The target was a DUF3127 domain-containing protein from Bacteroidota, possibly a single domain of it. Its site combined a strand, A81 to V86, with E58 and a loop from G46 to L55 that mixed acidic and hydrophobic residues.

Target: MEVTGKIAHILPTVEGQGKNGPWKKQQVVVEYGDKYPKMACFTLWGDLILEDEGLAGETVEVSFDLESRENNGRWFTDAKAWKFKVL

The binder was a nanobody, numbered here sequentially along its chain.

Starting design: QVQLQESGGGLVQAGGSLRLSCAASERIGHLLAMGWFRQGPGKEREFAAAIIWSNGNLYYADSVKGRFTISRDNDKNTVYLQMNSLKPDDTAVYYCAAANYVYSSSQTSPEDYEYWGQGTQVTVSS

Here is the predicted structure of the unmutated complex.
């Protein structure tokens, strides 16, 4: 799945410890759509992590998968990016 | 259109050093990955080194680890490959590559790059 839009927010990197060692992730919010723009929040891992704040406002294409998890009968969906392209 | 131009190749004796440069013609700020590949006589083009511009992550092929260093100069739109302790097996045409995209996994295949330089010959004599 792909979304094309402008980077609206580049959130701070979050770190932690998992079963497979340390992990690092970041959320990026993309504004997309025509007349009624929408915000999509993508989770970035590994080489996708952006540390150059000069990319805010750039038009990008984000390739992602949807991954959902249940907690106490409620479902939460993550948009996990696997490719990031600056247009 | 991004155009890449390599320089710094030449003939060097085994154990010697060379520094390759790759200048981008435009707007390196849109490039998210840059790398060096090499192709020896009768061989396929193989990965040597890469830098992920957006976070500074560095990658090296096992065959060059500890001997080659990739670096960048953001002000000059230039990527460098410092090659030390050169061996005859390092003889190849060295190509600079770039992409305006990154994958979540390592970007070490030629198919992962869109822009290519013309190459610079490195010859290491015994």
């Amino acid at each position: 799945m792909e979304v094309t839009g402008k980077i609206a927010h580049i959130l701070p990197t979050v770190e932690g410890q998992g079963k497979n060692g340390p992990w690092k992730k970041q959320q990026v919010v993309v504004e997309y759509g025509d007349k009624y723009p929408k915000m999509a929040c993508f989770t970035l891992w590994g080489d996708l992590i952006l540390e150059d704040e000069g990319l805010a406002g750039e038009t990008v294409e984000v390739s992602f998968d949807l991954e959902s998890r249940e907690n106490n009968g409620r479902w939460f969906t993550d948009a996990k990016a696997w490719k990031f392209k600056v247009l | 259109q991004v155009q890449l131009q390599e320089s710094g190749g030449g003939l060097v004796q085994a154990g010697g050093s060379l520094r390759l440069s790759c200048a981008a013609s435009e707007r390196i700020g849109h490039l998210l990955a840059m790398g060096w590949f090499r192709q020896g006589p009768g061989k396929e083009r193989e990965f040597a080194a890469a830098i992920i511009w957006s976070n500074g992550n560095l990658y090296y092929a096992d065959s060059v680890k500890g001997r080659f260093t990739i670096s960048r100069d953001n002000d000059k739109n230039t990527v460098y490959l410092q090659m030390n302790s050169l061996k005859p097996d390092d003889t190849a045409v060295y190509y600079c590559a770039a992409a305006n995209y990154v994958y979540s996994s390592s970007q070490t295949s030629p198919e992962d790059y869109e822009y290519w330089g013309q190459g610079t010959q490195v010859t290491v004599s015994s």

At the outset, the binder's CDR3 paired with the target's strand, CDR2 met the loop, and CDR1 rested against the strand's end. Each candidate was built from, and compared with, the best design so far, the incumbent. Every structure and every change in binding came from computation, not experiment.

## Positions 30 and 103

The first candidate changed H to R at position 30 and Y to E at position 103, and was predicted to bind better. In CDR1, arginine kept histidine's contact with target V86 and traded E58 for L55 and a salt bridge to E53. In CDR3, glutamate gave up tyrosine's packing on target W82 but formed a salt bridge with K83. Charge pairing plausibly helped, though neither replacement was tested alone. This became the incumbent.

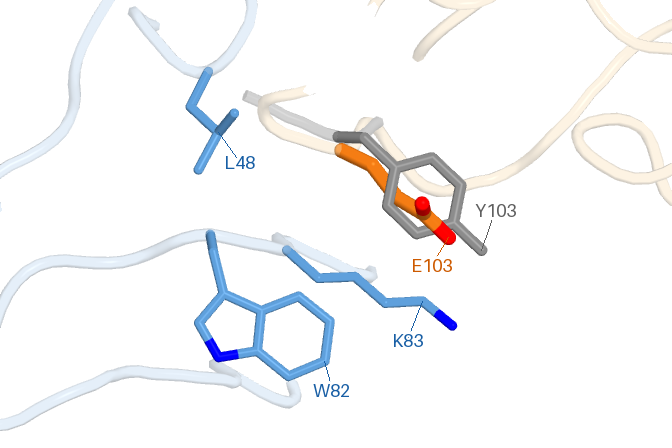
Y to E at position 103 beside target L48, W82 and K83, with the old side chain gray, the new one orange and target residues blue. Each close-up shows one of several predicted models, with close polar atoms joined by dashes; the text follows the consensus of the predictions, so the two can differ.

## Positions 52 and 106

With I to M at position 52 and S to Y at position 106, predicted binding was weaker. Isoleucine had packed against target D47, which methionine and the new tyrosine only grazed. Binder S54 also lost part of its hold on the loop.

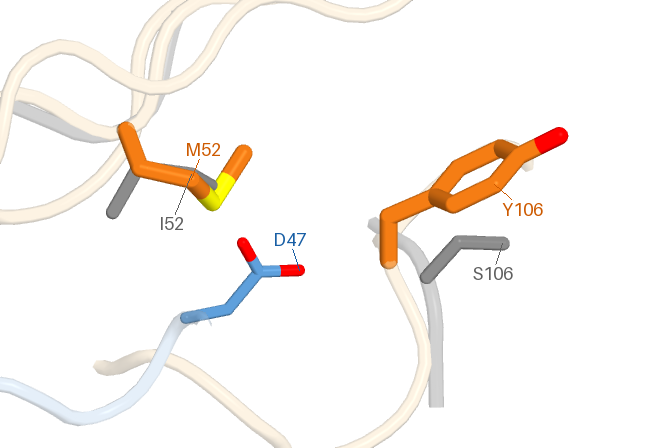
I to M at position 52 and S to Y at position 106, near target D47.

## Positions 54, 55 and 56

Together, S to N at position 54, N to I at position 55 and G to S at position 56 were expected to reduce affinity. Binder S54 and N55 had hydrogen-bonded to the target loop's backbone. The new N54 merely leaned on target E51, while the other replacements made no lasting contact. Isoleucine's side chain cannot form hydrogen bonds, which may explain part of the loss.

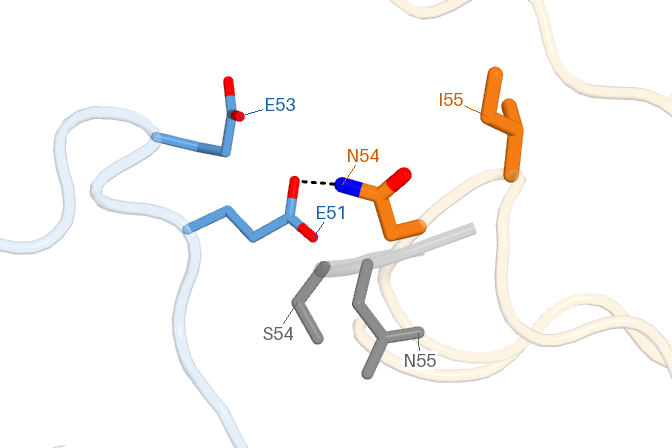
S to N at position 54 and N to I at position 55 near target E51 and E53, with the old binder laid onto the new pose.

## Positions 29 and 55

Changing G to R at position 29 and N to W at position 55 gave what was expected to be a weaker binder. Arginine only brushed the target's loop. Tryptophan lay against target K24 and E51, without asparagine's hydrogen bonds to the backbone of G46, D47 and I49.

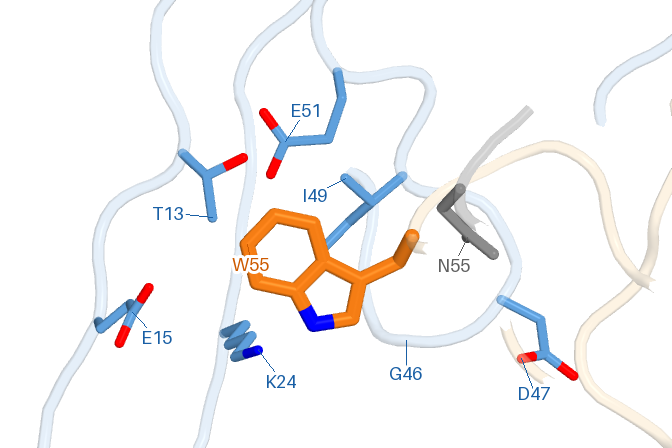
N to W at position 55, with target K24, G46, D47, I49 and E51.

## Positions 54 and 104

Next came S to F at position 54 and S to V at position 104, and predicted binding was far weaker. No reliable pose emerged. The serines had made backbone hydrogen bonds with the target's loop and W82, respectively, so larger side chains may have crowded these close approaches.

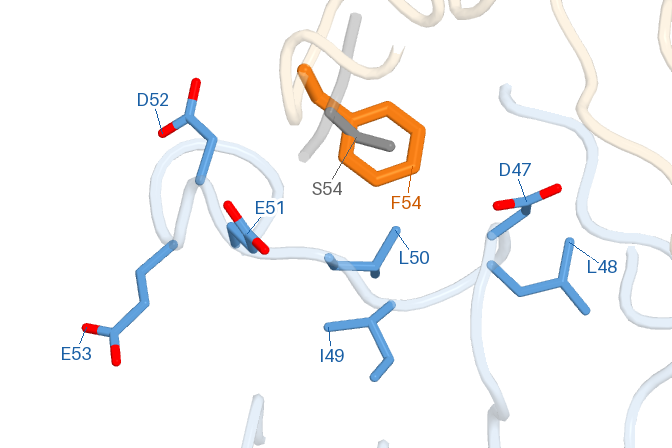
S to F at position 54, beside the target loop from D47 to E53.

## Position 55

On its own, N to W at position 55 was predicted to bind worse. Tryptophan packed against target K24, I49 and E51, but asparagine's hydrogen bonds vanished and neighbouring binder S54 lost its bond to target D52. Added surface apparently could not replace a small amide matched to the loop's backbone.

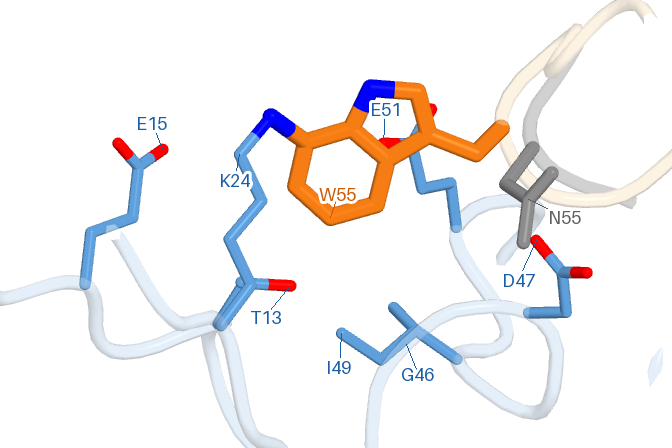
N to W at position 55, among target K24, G46, D47, I49 and E51.

## Positions 52 and 100

Replacements of I to N at position 52 and N to W at position 100 were expected to reduce affinity sharply. Isoleucine had rested on target D47, and asparagine had touched K85 and hydrogen-bonded to V86. Without a trustworthy new pose, the cause remained unclear.

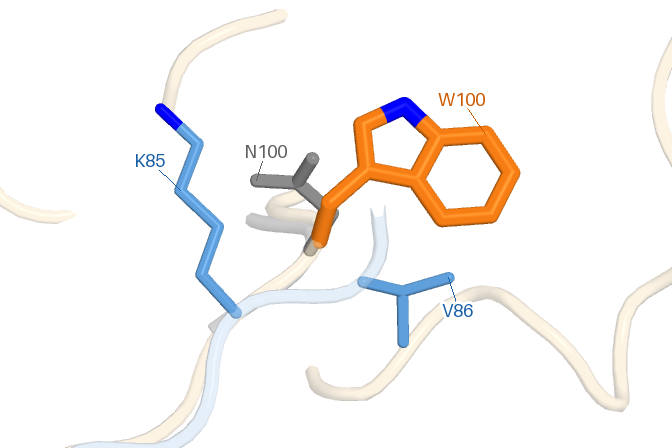
N to W at position 100, near target K85 and V86.

## Positions 54, 103 and 107

This candidate combined S to T at position 54, E to L at position 103 and Q to R at position 107, and was expected to be a stronger binder. Threonine preserved serine's hydrogen bonds to the target loop. Leucine gave up the salt bridge with target K83 but still packed against it, as lysine's long hydrocarbon stem allows. Arginine formed a salt bridge with target D47, where glutamine had made no stable contact. All three were carried forward.

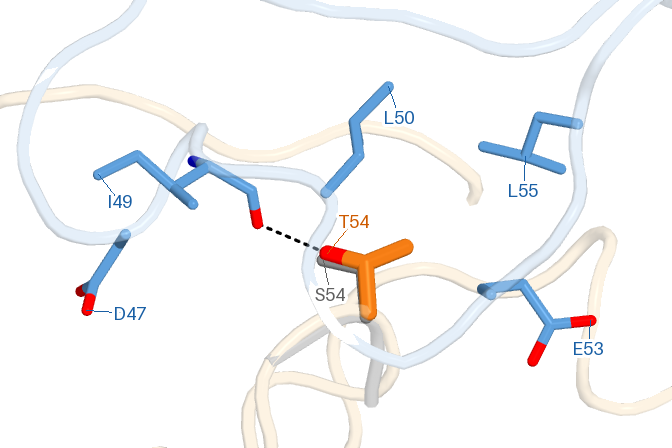
S to T at position 54, with target D47, I49, L50, E53 and L55.

## Position 53

W to L at position 53 was expected to enhance affinity. Neither side chain kept in contact with the target, so the contacts did not explain the gain. The candidate became the incumbent.

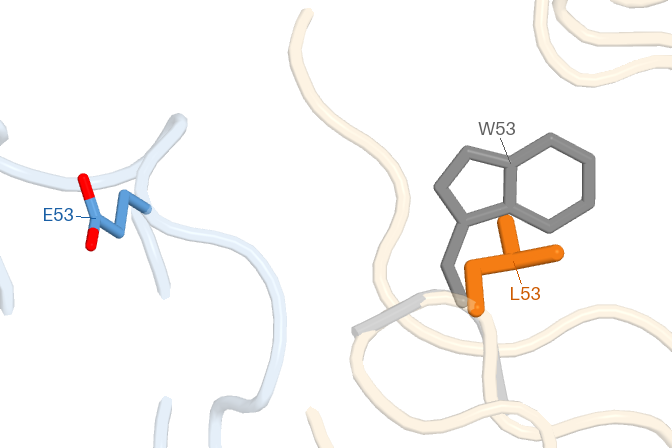
W to L at position 53, near target E53.

## Position 100

After N to Q at position 100, predicted binding was weaker. The backbone pairing with target V86 survived, but the side-chain hydrogen bond to V86 and the packing on K85 did not. Glutamine's extra carbon probably carried the amide out of position.

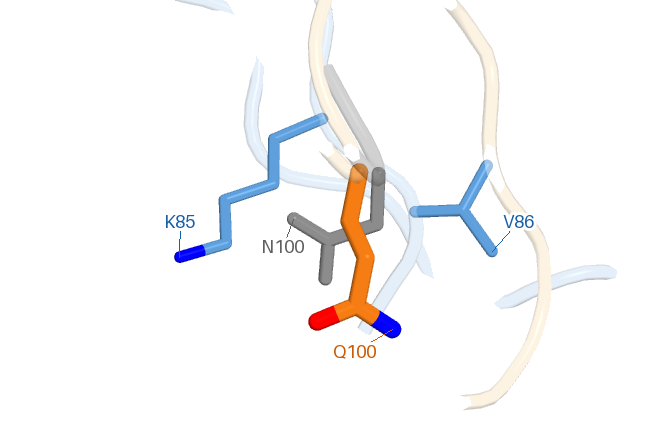
N to Q at position 100, beside target K85 and V86.

## Position 103

The candidate with L to F at position 103 was predicted to bind worse. Phenylalanine kept leucine's contact with target K83 and added W82, but binder R107 lost its salt bridge to target D47. The ring seemed to rearrange CDR3 at a cost that outweighed the extra packing.

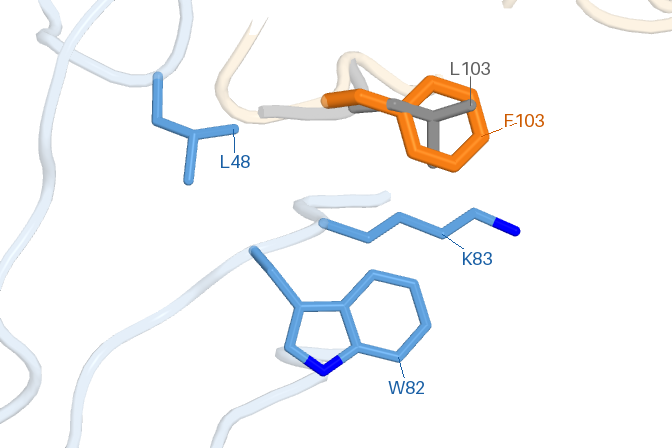
L to F at position 103, with target L48, W82 and K83.

## Position 32

L to R at position 32 was expected to reduce affinity greatly. Leucine had packed against target F84 and V86, whereas arginine turned to the backbone of D47, L48 and I49. Binder T54 also lost some loop contacts. The new hydrogen bonds were apparently poor compensation for a hydrophobic fit.

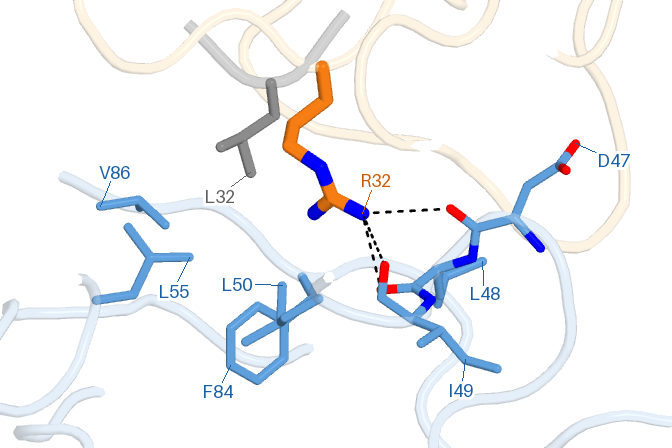
L to R at position 32, with target D47, L48, I49, F84 and V86.

## Position 107

With R to N at position 107, the candidate was expected to be a much weaker binder. Short, neutral asparagine lost the salt bridge to target D47, although binder S106 gained a hydrogen bond there. This suggested that arginine's reach and charge had contributed when it first arrived with other replacements.

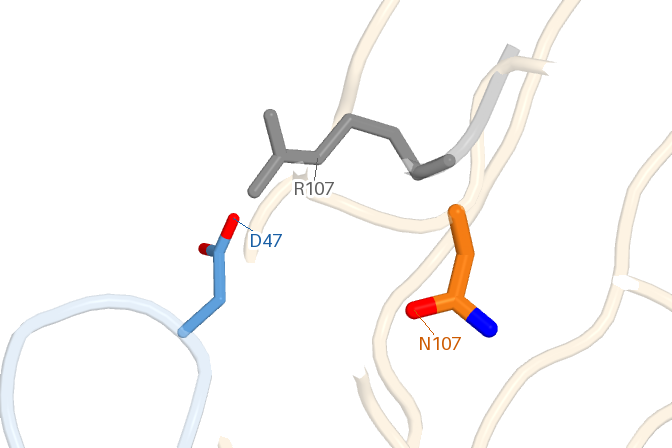
R to N at position 107, near target D47.

## Position 101

For Y to R at position 101, predicted binding was far weaker. Tyrosine had lain against target K83 and K85. Arginine yielded no dependable pose, perhaps because those lysines repelled its positive charge.

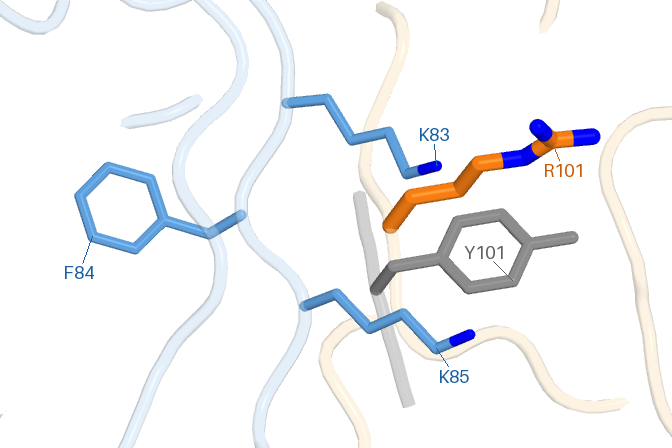
Y to R at position 101, beside target K83, F84 and K85.

## Positions 32 and 104

Pairing L to I at position 32 with S to K at position 104 gave a candidate predicted to bind far worse. Isoleucine retained contact with target F84 and V86. Lysine kept the backbone pairing with target W82 but lost serine's side-chain hydrogen bond to it and the packing on L48. That pointed toward position 104, though neither replacement was isolated.

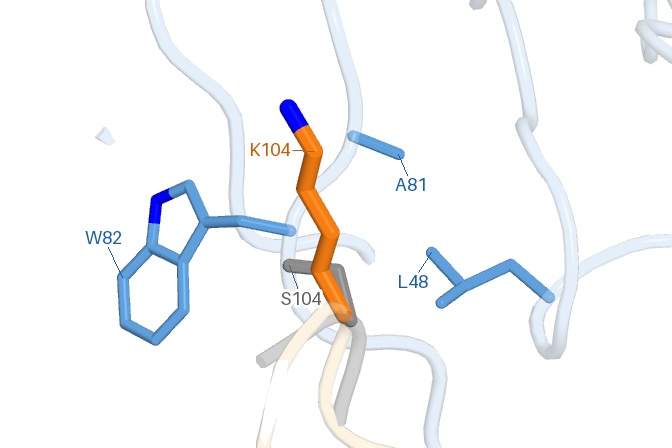
S to K at position 104, with target L48, A81 and W82.

## Positions 30, 52 and 55

R to Y at position 30, I to R at position 52 and N to K at position 55 were expected to reduce affinity severely. The original residues had supplied, respectively, a salt bridge now made with target E58, packing on D47 and hydrogen bonds to the loop. No credible pose emerged to separate their effects.

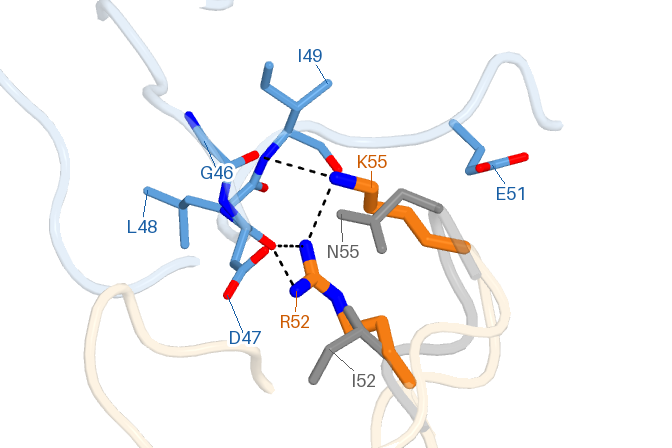
N to K at position 55 and I to R at position 52, beside target G46, D47, L48, I49 and E51.

## The resulting design

The best design was the candidate that introduced leucine at position 53. It carried R30, L53, T54, L103 and R107, had a confidently modelled interface, and was predicted to bind far better than the start.

Final design: QVQLQESGGGLVQAGGSLRLSCAASERIGRLLAMGWFRQGPGKEREFAAAIILTNGNLYYADSVKGRFTISRDNDKNTVYLQMNSLKPDDTAVYYCAAANYVLSSSRTSPEDYEYWGQGTQVTVSS

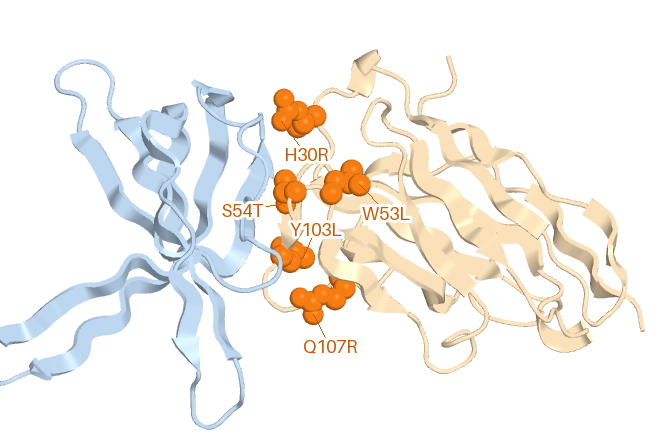
The whole final complex, target pale blue and binder pale orange, with side chains that differ from the start as orange spheres.

## What this target wanted

Along the target's strand, the predictions favored backbone pairing through binder N100, V102 and S104, with tyrosine at 101 against the lysines, leucine over phenylalanine at 103, and hydrophobic L32 against target F84 and V86.

At the acidic loop, they favored small polar side chains, threonine or serine at 54 and asparagine at 55, with binder I52, N57 and Y59 around target D47. Arginine suited position 107, opposite target D47, and perhaps position 30, near E58. Leucine was preferred at 53 for reasons unseen.

They argued against arginine at 32 or 101, longer or bulkier side chains at 55 and 100, and, less certainly, enlarging 104. New contacts generally did not pay when they displaced established hydrogen bonds or salt bridges without an equivalent.